# Nanobody variants against a DUF3253 protein

The nanobody covered a helical face and neighboring loops of a DUF3253 domain-containing protein from Hyphomicrobiales, a surface where hydrophobic side chains lay among charged ones. Nothing here was measured: all structures and effects on binding were computational predictions.

Target sequence: MTSNQSHDPAALRAAILDLLAQKPEGKSISPTEAARSIAGPDEQQWSRLMKPLRAVAIEMAKAGELQILRKNKPANPSDFRGVYRLALPPNDANGSGAS

Starting nanobody sequence: QLQLVESGGGLVQPGGSLRLSCEASGFISSRAIMAWYRQAPGKQRELVAFILSTGSLRTADSVKGRFTISRDNAKNTVYLQMNSLRPEDTAIYYCAKLGVNPGPFAGTYWGKGTPVTVSS

Predicted starting complex, target first:
């Protein structure tokens, strides 16, 4: 019970995916949007999630669960800086390869 | 009180096929993502494929072209059709429901897993 914290990587991952699933196909979310959704509107609370959320997003991107976007283009999850957004990967649409 | 029950695993020779099923009991949000993960001995659990309720899907590169996720919303069931199986596909396959709760505290729900062994 007491170990089920919002910083738990599995809980953060689930929250990110839940938010992305609520968006229209192809739309992205910001990490701030995700943090506020998890911790509420109090900046002191949601700002604590920004670093662990970034770490979870990196692992999710490496695992193919989402894409990290910079300037609306996929970024290398192992090597990116600055403002980023999160989106579901492109719909396979039967393996077209284009997004 | 969501429960996910996987079935269809077993022993199969390389090149063979299996179809895994995952039946969900309980409420599933219309926006929930359903997924298959797998975990081989000594390795971390990895995503195989996921599918939205709309039918939109993504498949991991390592199995793309060989595995196909599908979903029957009326039966609350998700399938994984596995073709051209290889020994490296040997793992316990887990069904998962992502984004289970509509609120900000959503957690991932896992099934108990169904083992798949690909061996000559």
């Amino acid at each position: 019970m007491t170990s089920n914290q919002s910083h738990d990587p599995a809980a953060l991952r689930a929250a990110i995916l839940d938010l992305l699933a609520q968006k229209p196909e192809g739309k992205s979310i910001s990490p701030t949007e995700a943090a506020r959704s998890i911790a509420g509107p109090d900046e002191q609370q949601w700002s604590r999630l920004m670093k662990p959320l970034r770490a979870v997003a990196i692992e999710m991107a490496k695992a193919g669960e989402l894409q990290i976007l910079r300037k609306n283009k996929p970024a290398n999850p192992s090597d990116f800086r600055g403002v980023y957004r999160l989106a579901l990967p492109p719909n396979d649409a039967n393996g077209s390869g284009a997004s | 009180q969501l429960q996910l029950v996987e079935s269809g695993g077993g022993l199969v020779q390389p090149g063979g096929s299996l179809r895994l099923s995952c039946e969900a009991s309980g409420f599933i949000s219309s926006r929930a993502i359903m997924a298959w993960y797998r975990q081989a001995p000594g390795k971390q659990r990895e995503l195989v494929a996921f599918i939205l309720s709309t039918g939109s899907l993504r498949t991991a590169d390592s199995v793309k072209g060989r595995f196909t996720i599908s979903r029957d919303n009326a039966k609350n069931t998700v399938y994984l059709q596995m073709n051209s199986l290889r020994p490296e596909d040997t793992a316990i396959y887990y069904c998962a429901k992502l984004g289970v709760n509509p609120g900000p505290f959503a957690g991932t729900y896992w099934g108990k897993g169904t083992p798949v062994t690909v061996s000559s």

Residues were numbered sequentially along each chain, without an antibody scheme. Each variant carried one nanobody mutation and was compared with the reference, the best design so far, initially the starting sequence.

## CDR3 and CDR1 at the helical face

The predicted effect of N101A on binding was detrimental. In CDR3, N101 had only grazed target D18, yet the alanine variant could not be placed reliably. So faint a contact did not explain the loss.

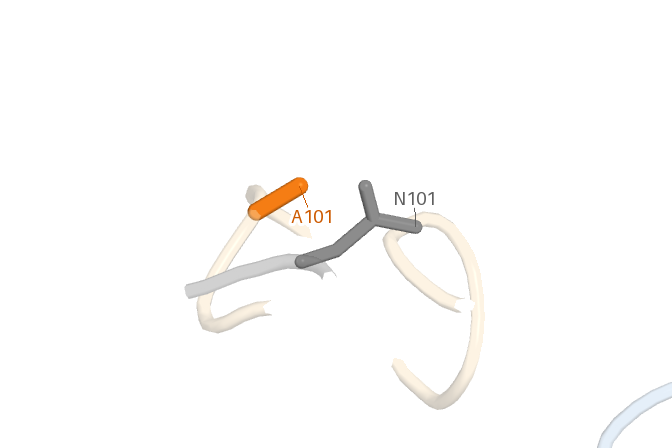
N101A, with the old side chain gray and the new one orange; target residues, blue in other close-ups, were too distant to draw. Throughout, dashed lines are the polar contacts of just the one model drawn; the text goes by what most predictions agree on, which may be fewer bonds.

Binding after I33T was predicted to be weaker. I33 in CDR1 had rested against target L17 and A21, and with threonine no dependable pose emerged. Threonine keeps the branched shape but is smaller and more polar, which probably suited this hydrophobic patch less well.

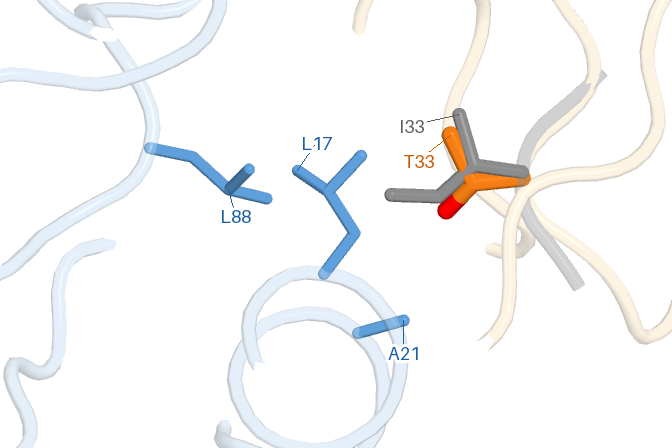
I33T laid onto the reference pose, with target L17, A21 and L88.

## CDR2 along the target's 88–92 loop

Modelled binding to the target under T59Y was impaired. T59 in CDR2 had hydrogen-bonded to target D92 through both backbone and side chain, whereas the variant's placement was uncertain. Tyrosine carries its hydroxyl much farther from the backbone, likely too far to reproduce that arrangement.

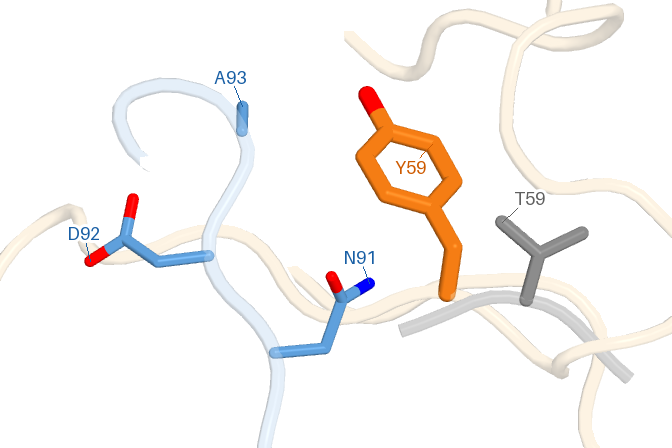
T59Y with target N91, D92 and A93.

When R58L was introduced into the reference, predicted binding was weakened. R58 in CDR2 had formed a salt bridge with target E25, lain along target L88 through N91, and hydrogen-bonded to the backbone of P89 and P90 in that stretch. The leucine variant had no clear binding position, plausibly because its side chain offered neither charge nor hydrogen-bond donors.

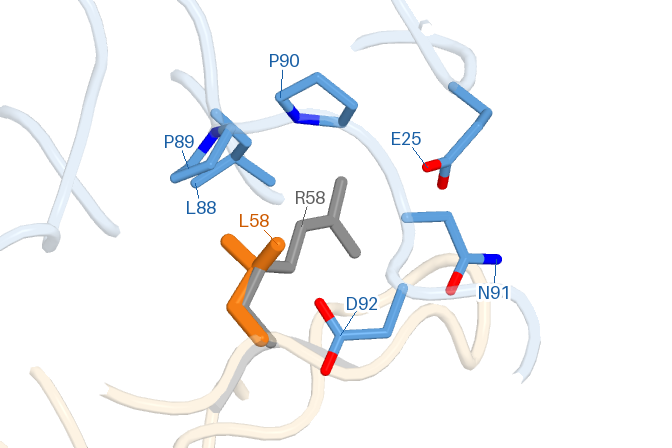
R58L laid onto the reference pose, with target E25 and L88 through D92.

L57T was flagged as a predicted affinity gain. In CDR2, L57 had packed against target D92 and made backbone hydrogen bonds to it and to target N91. Threonine kept the backbone pairing with D92 and added a side-chain hydrogen bond to it, while the N91 bond dropped away. The pose shifted, and nanobody R58 gained a backbone bond to target D92 as nanobody V100 met target D18. A small hydroxyl-bearing residue probably suited the aspartate better than a hydrocarbon. This variant became the reference.

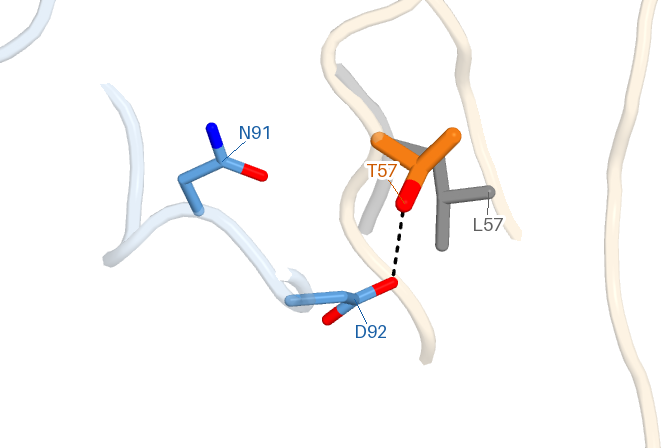
L57T with target N91 and D92.

In summary, T59N was a large predicted setback. T59's hydrogen bonds to target D92 gave way to a complex that could not be modelled with confidence. Asparagine can also donate hydrogen bonds, so the result suggested that threonine's shape and hydroxyl position mattered beyond polarity alone.

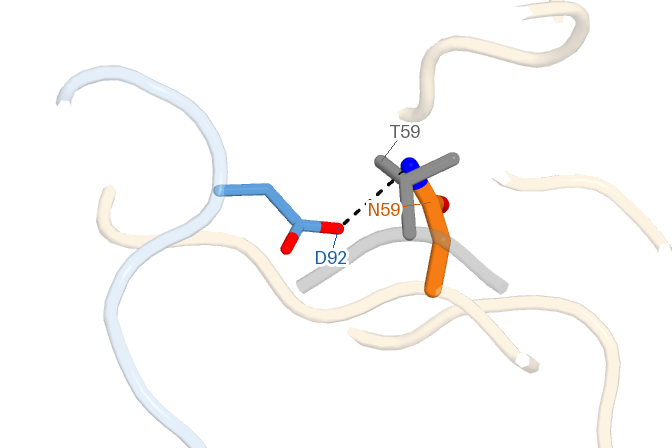
T59N with target D92.

## Around the acidic target residues D18 and E25

The computed effect of V100S on binding was favorable. V100 in CDR3 had packed against target D18, while serine only brushed target A14 and D18, and a salt bridge from nanobody R31 to D18 was lost. These contacts did not account for the gain, although a small polar residue may be easier to accommodate beside a carboxylate. V100S joined L57T in the reference.

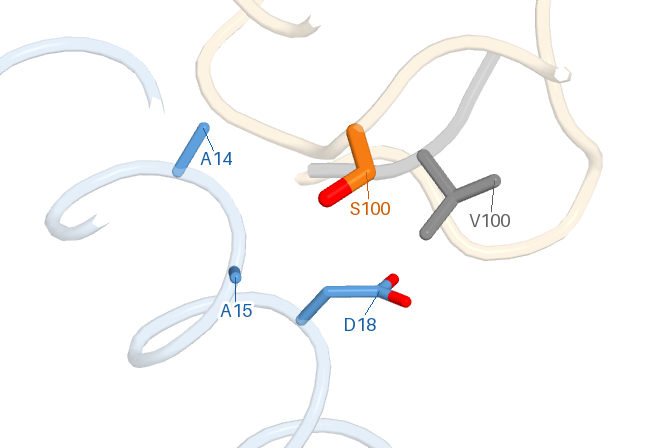
V100S with target A14, A15 and D18.

Binding after R58V was predicted to be far weaker. Arginine had linked target E25 to the 88–92 loop, but the nanobody now adopted a different pose, with valine against target R13 and A14. A short nonpolar side chain presumably could not hold CDR2 in its former place.

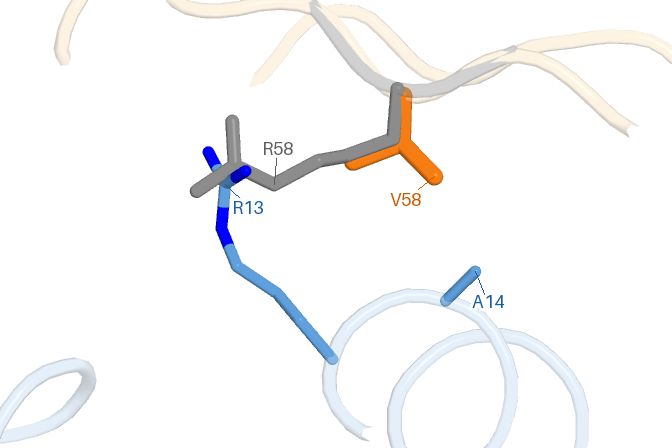
R58V with target R13 and A14, the old binder laid onto the new pose.

## CDR3 and CDR1 on and around the helix

Predicted binding under G107S was impaired. G107 in CDR3 had scarcely reached target A14. Serine packed against that residue, but neighboring nanobody A106 lost its contact with target A11. Adding a side chain may have crowded the loop or restricted a backbone shape that glycine allowed.

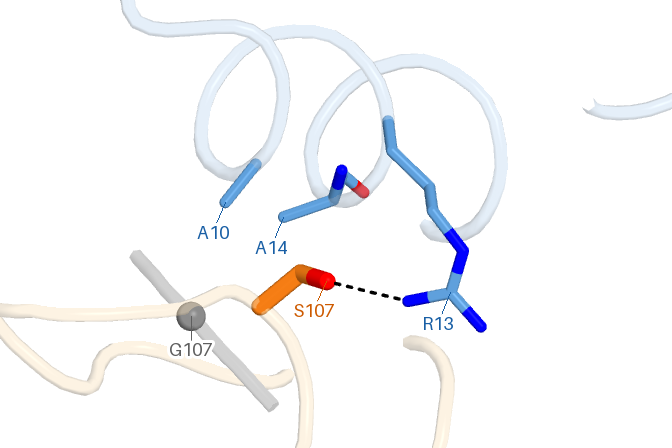
G107S with target A10, R13 and A14.

When S29F was introduced into the reference, modelled binding improved. Neither serine nor phenylalanine at this CDR1 position made a persistent contact with the target, so the interface offered no direct explanation. An influence on the loop's own conformation was one possibility. S29F was carried forward with L57T and V100S.

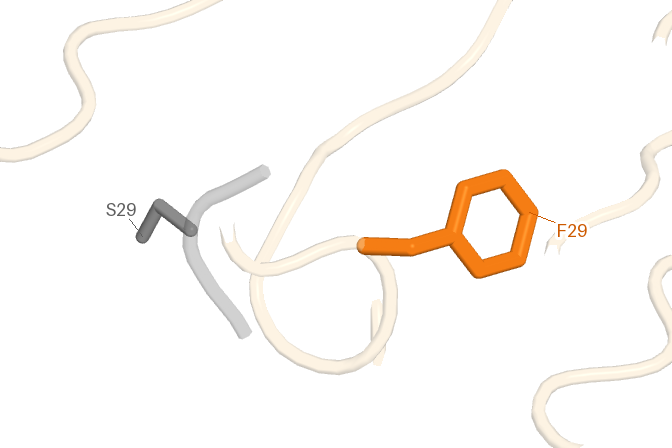
S29F, the old binder laid onto the new pose, with no target residue near enough to draw.

L98Y was flagged as a predicted affinity loss. L98 in CDR3 had packed against target L17, and tyrosine kept that contact while also reaching target R13. Touching more of the target did not help, perhaps because the rigid, polar-tipped ring fitted less well than leucine.

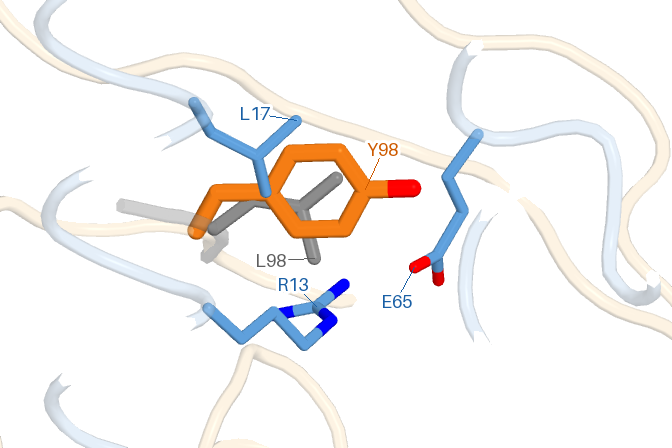
L98Y with target R13, L17 and E65.

I33Y amounted to a large setback in predicted binding. Where isoleucine had sat on target L17 and A21, tyrosine left the nanobody without a well-defined pose. Together with I33T, this suggested that the patch accepted neither a smaller polar residue nor a bulky aromatic one.

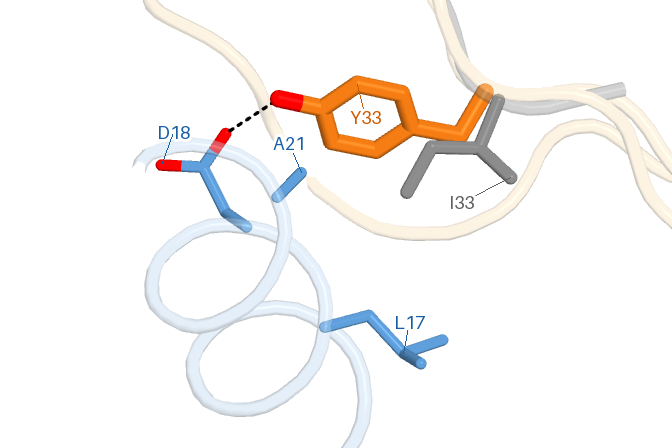
I33Y with target L17, D18 and A21.

The predicted effect of S100F on binding was strongly detrimental. In the current reference model, S100 hydrogen-bonded to target D18 through its backbone and side chain, a closer engagement than when it was introduced. Phenylalanine instead lay against target S37 and I38 in a different pose. As with valine, a hydrophobic residue here seemed a poorer partner for the aspartate, and the ring's bulk probably added to the cost.

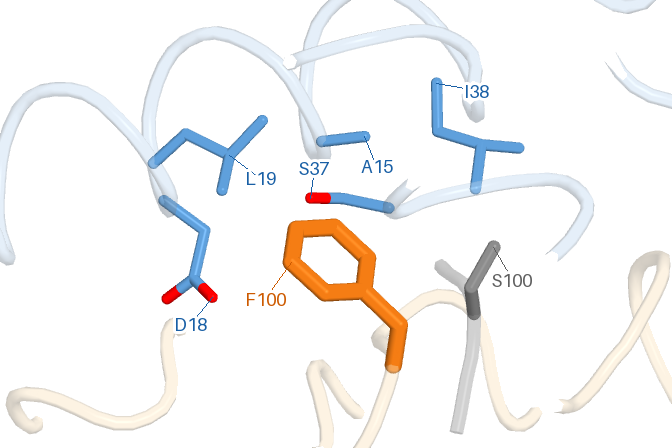
S100F with target A15, D18, L19, S37 and I38, the old binder laid onto the new pose.

## CDR2 at target E25, L88 and D92

Binding after T59E was computed to be far weaker. Unlike threonine, glutamate held no stable contact with the target. The pose shifted, and target D92 also lost its hydrogen bonds to the nanobody's T57 side chain and R58 backbone. Repulsion between carboxylates was a likely contributor, though the tyrosine and asparagine variants indicated that losing threonine was costly even without a charge.

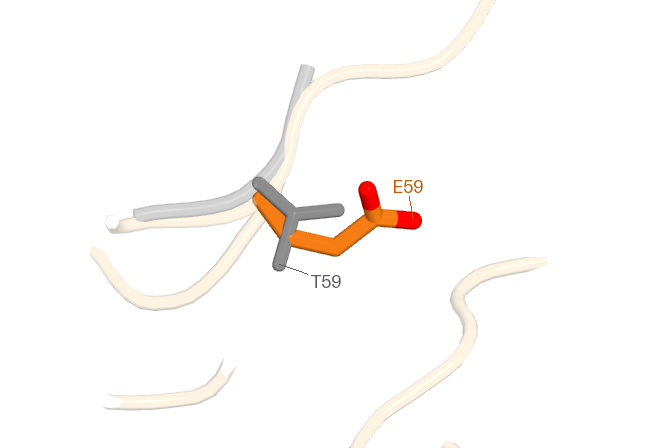
T59E, the old binder laid onto the new pose, with no target residue within drawing distance.

Modelled binding under L52F was severely impaired. Both leucine and phenylalanine at this CDR2 position touched target A21 and L88, and the differences appeared nearby. Nanobody F50 lost its packing against target L88 and P89, and nanobody S56 lost its hydrogen bond to target E25. The larger ring apparently kept its own contacts at its neighbors' expense.

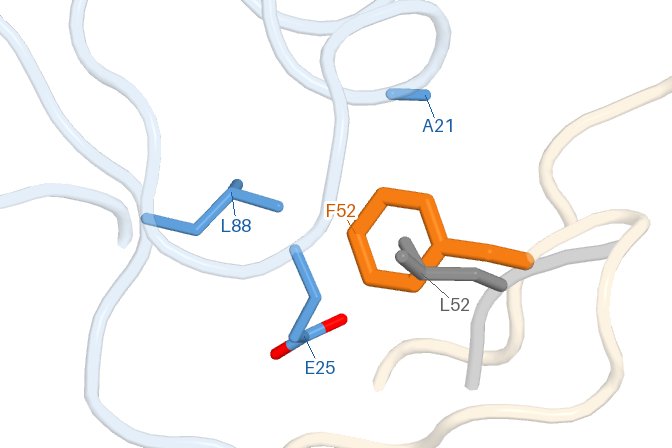
L52F with target A21, E25 and L88.

When R58D was introduced into the reference, predicted binding was greatly weakened. Arginine's network with target E25 and the 88–92 loop was replaced by a salt bridge to target R13 in another pose. The reversed charge would be expected to repel E25, and the new ion pair evidently did not compensate.

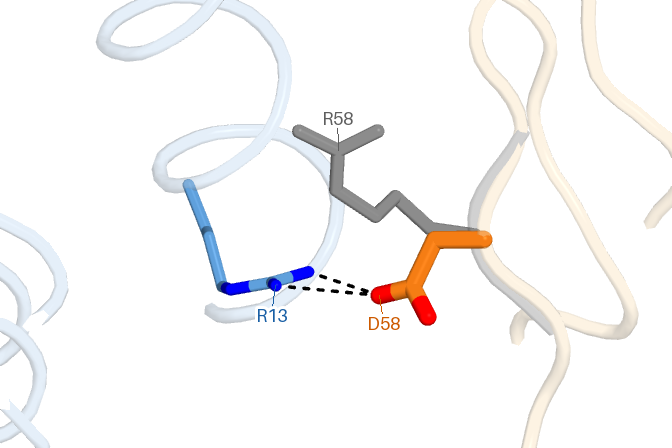
R58D with target R13, the old binder laid onto the new pose.

R58F was flagged as a large predicted affinity loss. The nanobody again sat differently, with phenylalanine against target R13 instead of target E25 and the loop. Leucine, valine, aspartate and phenylalanine had all fallen short, suggesting that this site depended on arginine's combination of reach, positive charge and hydrogen-bond donors.

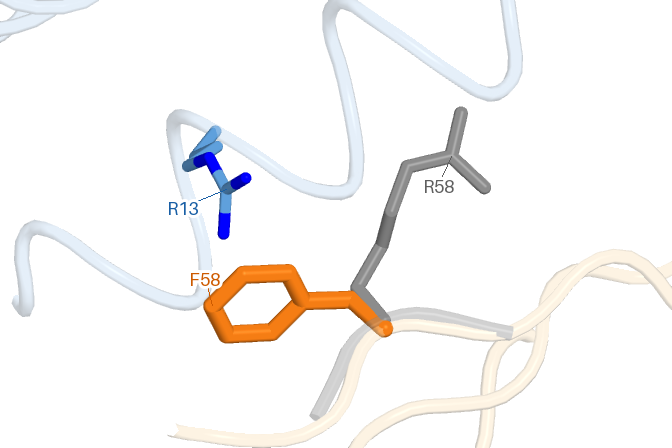
R58F with target R13, the old binder laid onto the new pose.

## CDR1 at target L17 and A21

In summary, I33L was a large predicted setback. The pose shifted, and the side chain moved from target L17 and A21 to target A14 and D18. Leucine matches isoleucine in size and is similarly hydrophobic, but branches one carbon farther out. With the threonine and tyrosine results, this implied a need for isoleucine's particular shape as well as its nonpolar character.

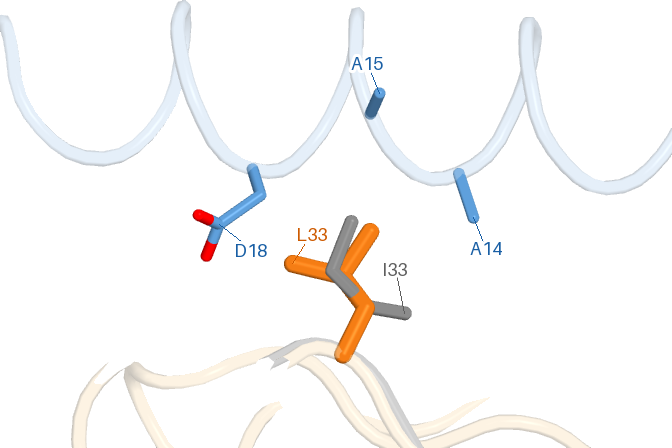
I33L with target A14, A15 and D18, the old binder laid onto the new pose.

## The whole interface

The best design combined S29F, L57T and V100S. It ranked far above the start in predicted binding, and its interface was modelled with confidence.

Final nanobody sequence: QLQLVESGGGLVQPGGSLRLSCEASGFIFSRAIMAWYRQAPGKQRELVAFILSTGSTRTADSVKGRFTISRDNAKNTVYLQMNSLRPEDTAIYYCAKLGSNPGPFAGTYWGKGTPVTVSS

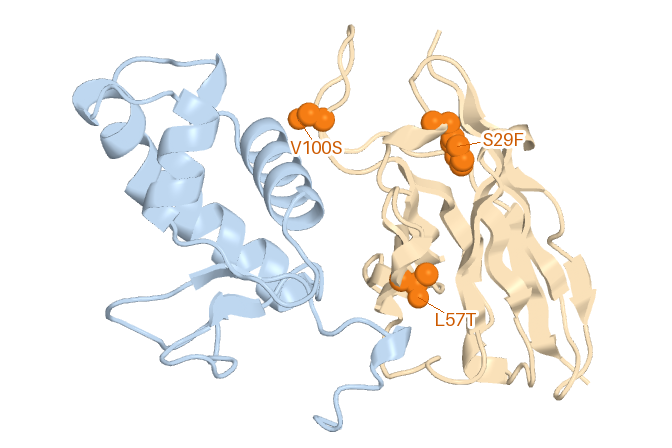
The final complex, with the target pale blue, the nanobody pale orange and the side chains that differ from the start as orange spheres.

The predictions favored a polar CDR2 segment, with arginine at nanobody position 58 joining target E25 to the 88–92 loop, and threonines at 57 and 59 hydrogen-bonding to target D92. Serine at nanobody position 100 similarly suited target D18. The hydrophobic surface favored closely fitted aliphatic residues: nanobody I33 on target L17 and A21, L52 on target A21 and L88, and L98 on target L17. Glycine was preferred at nanobody position 107 and, for unclear reasons, phenylalanine at 29. Nanobody Y37, L47, F50, S56 and T108 also formed part of the interface but were not varied.

The predictions argued against replacing nanobody R58 or T59, placing acidic residues opposite target E25 or D92, or setting hydrophobic ones at positions 57 and 100. They also disfavored aromatic rings at 33, 52 and 98, and at position 33 even the exchange of isoleucine for leucine.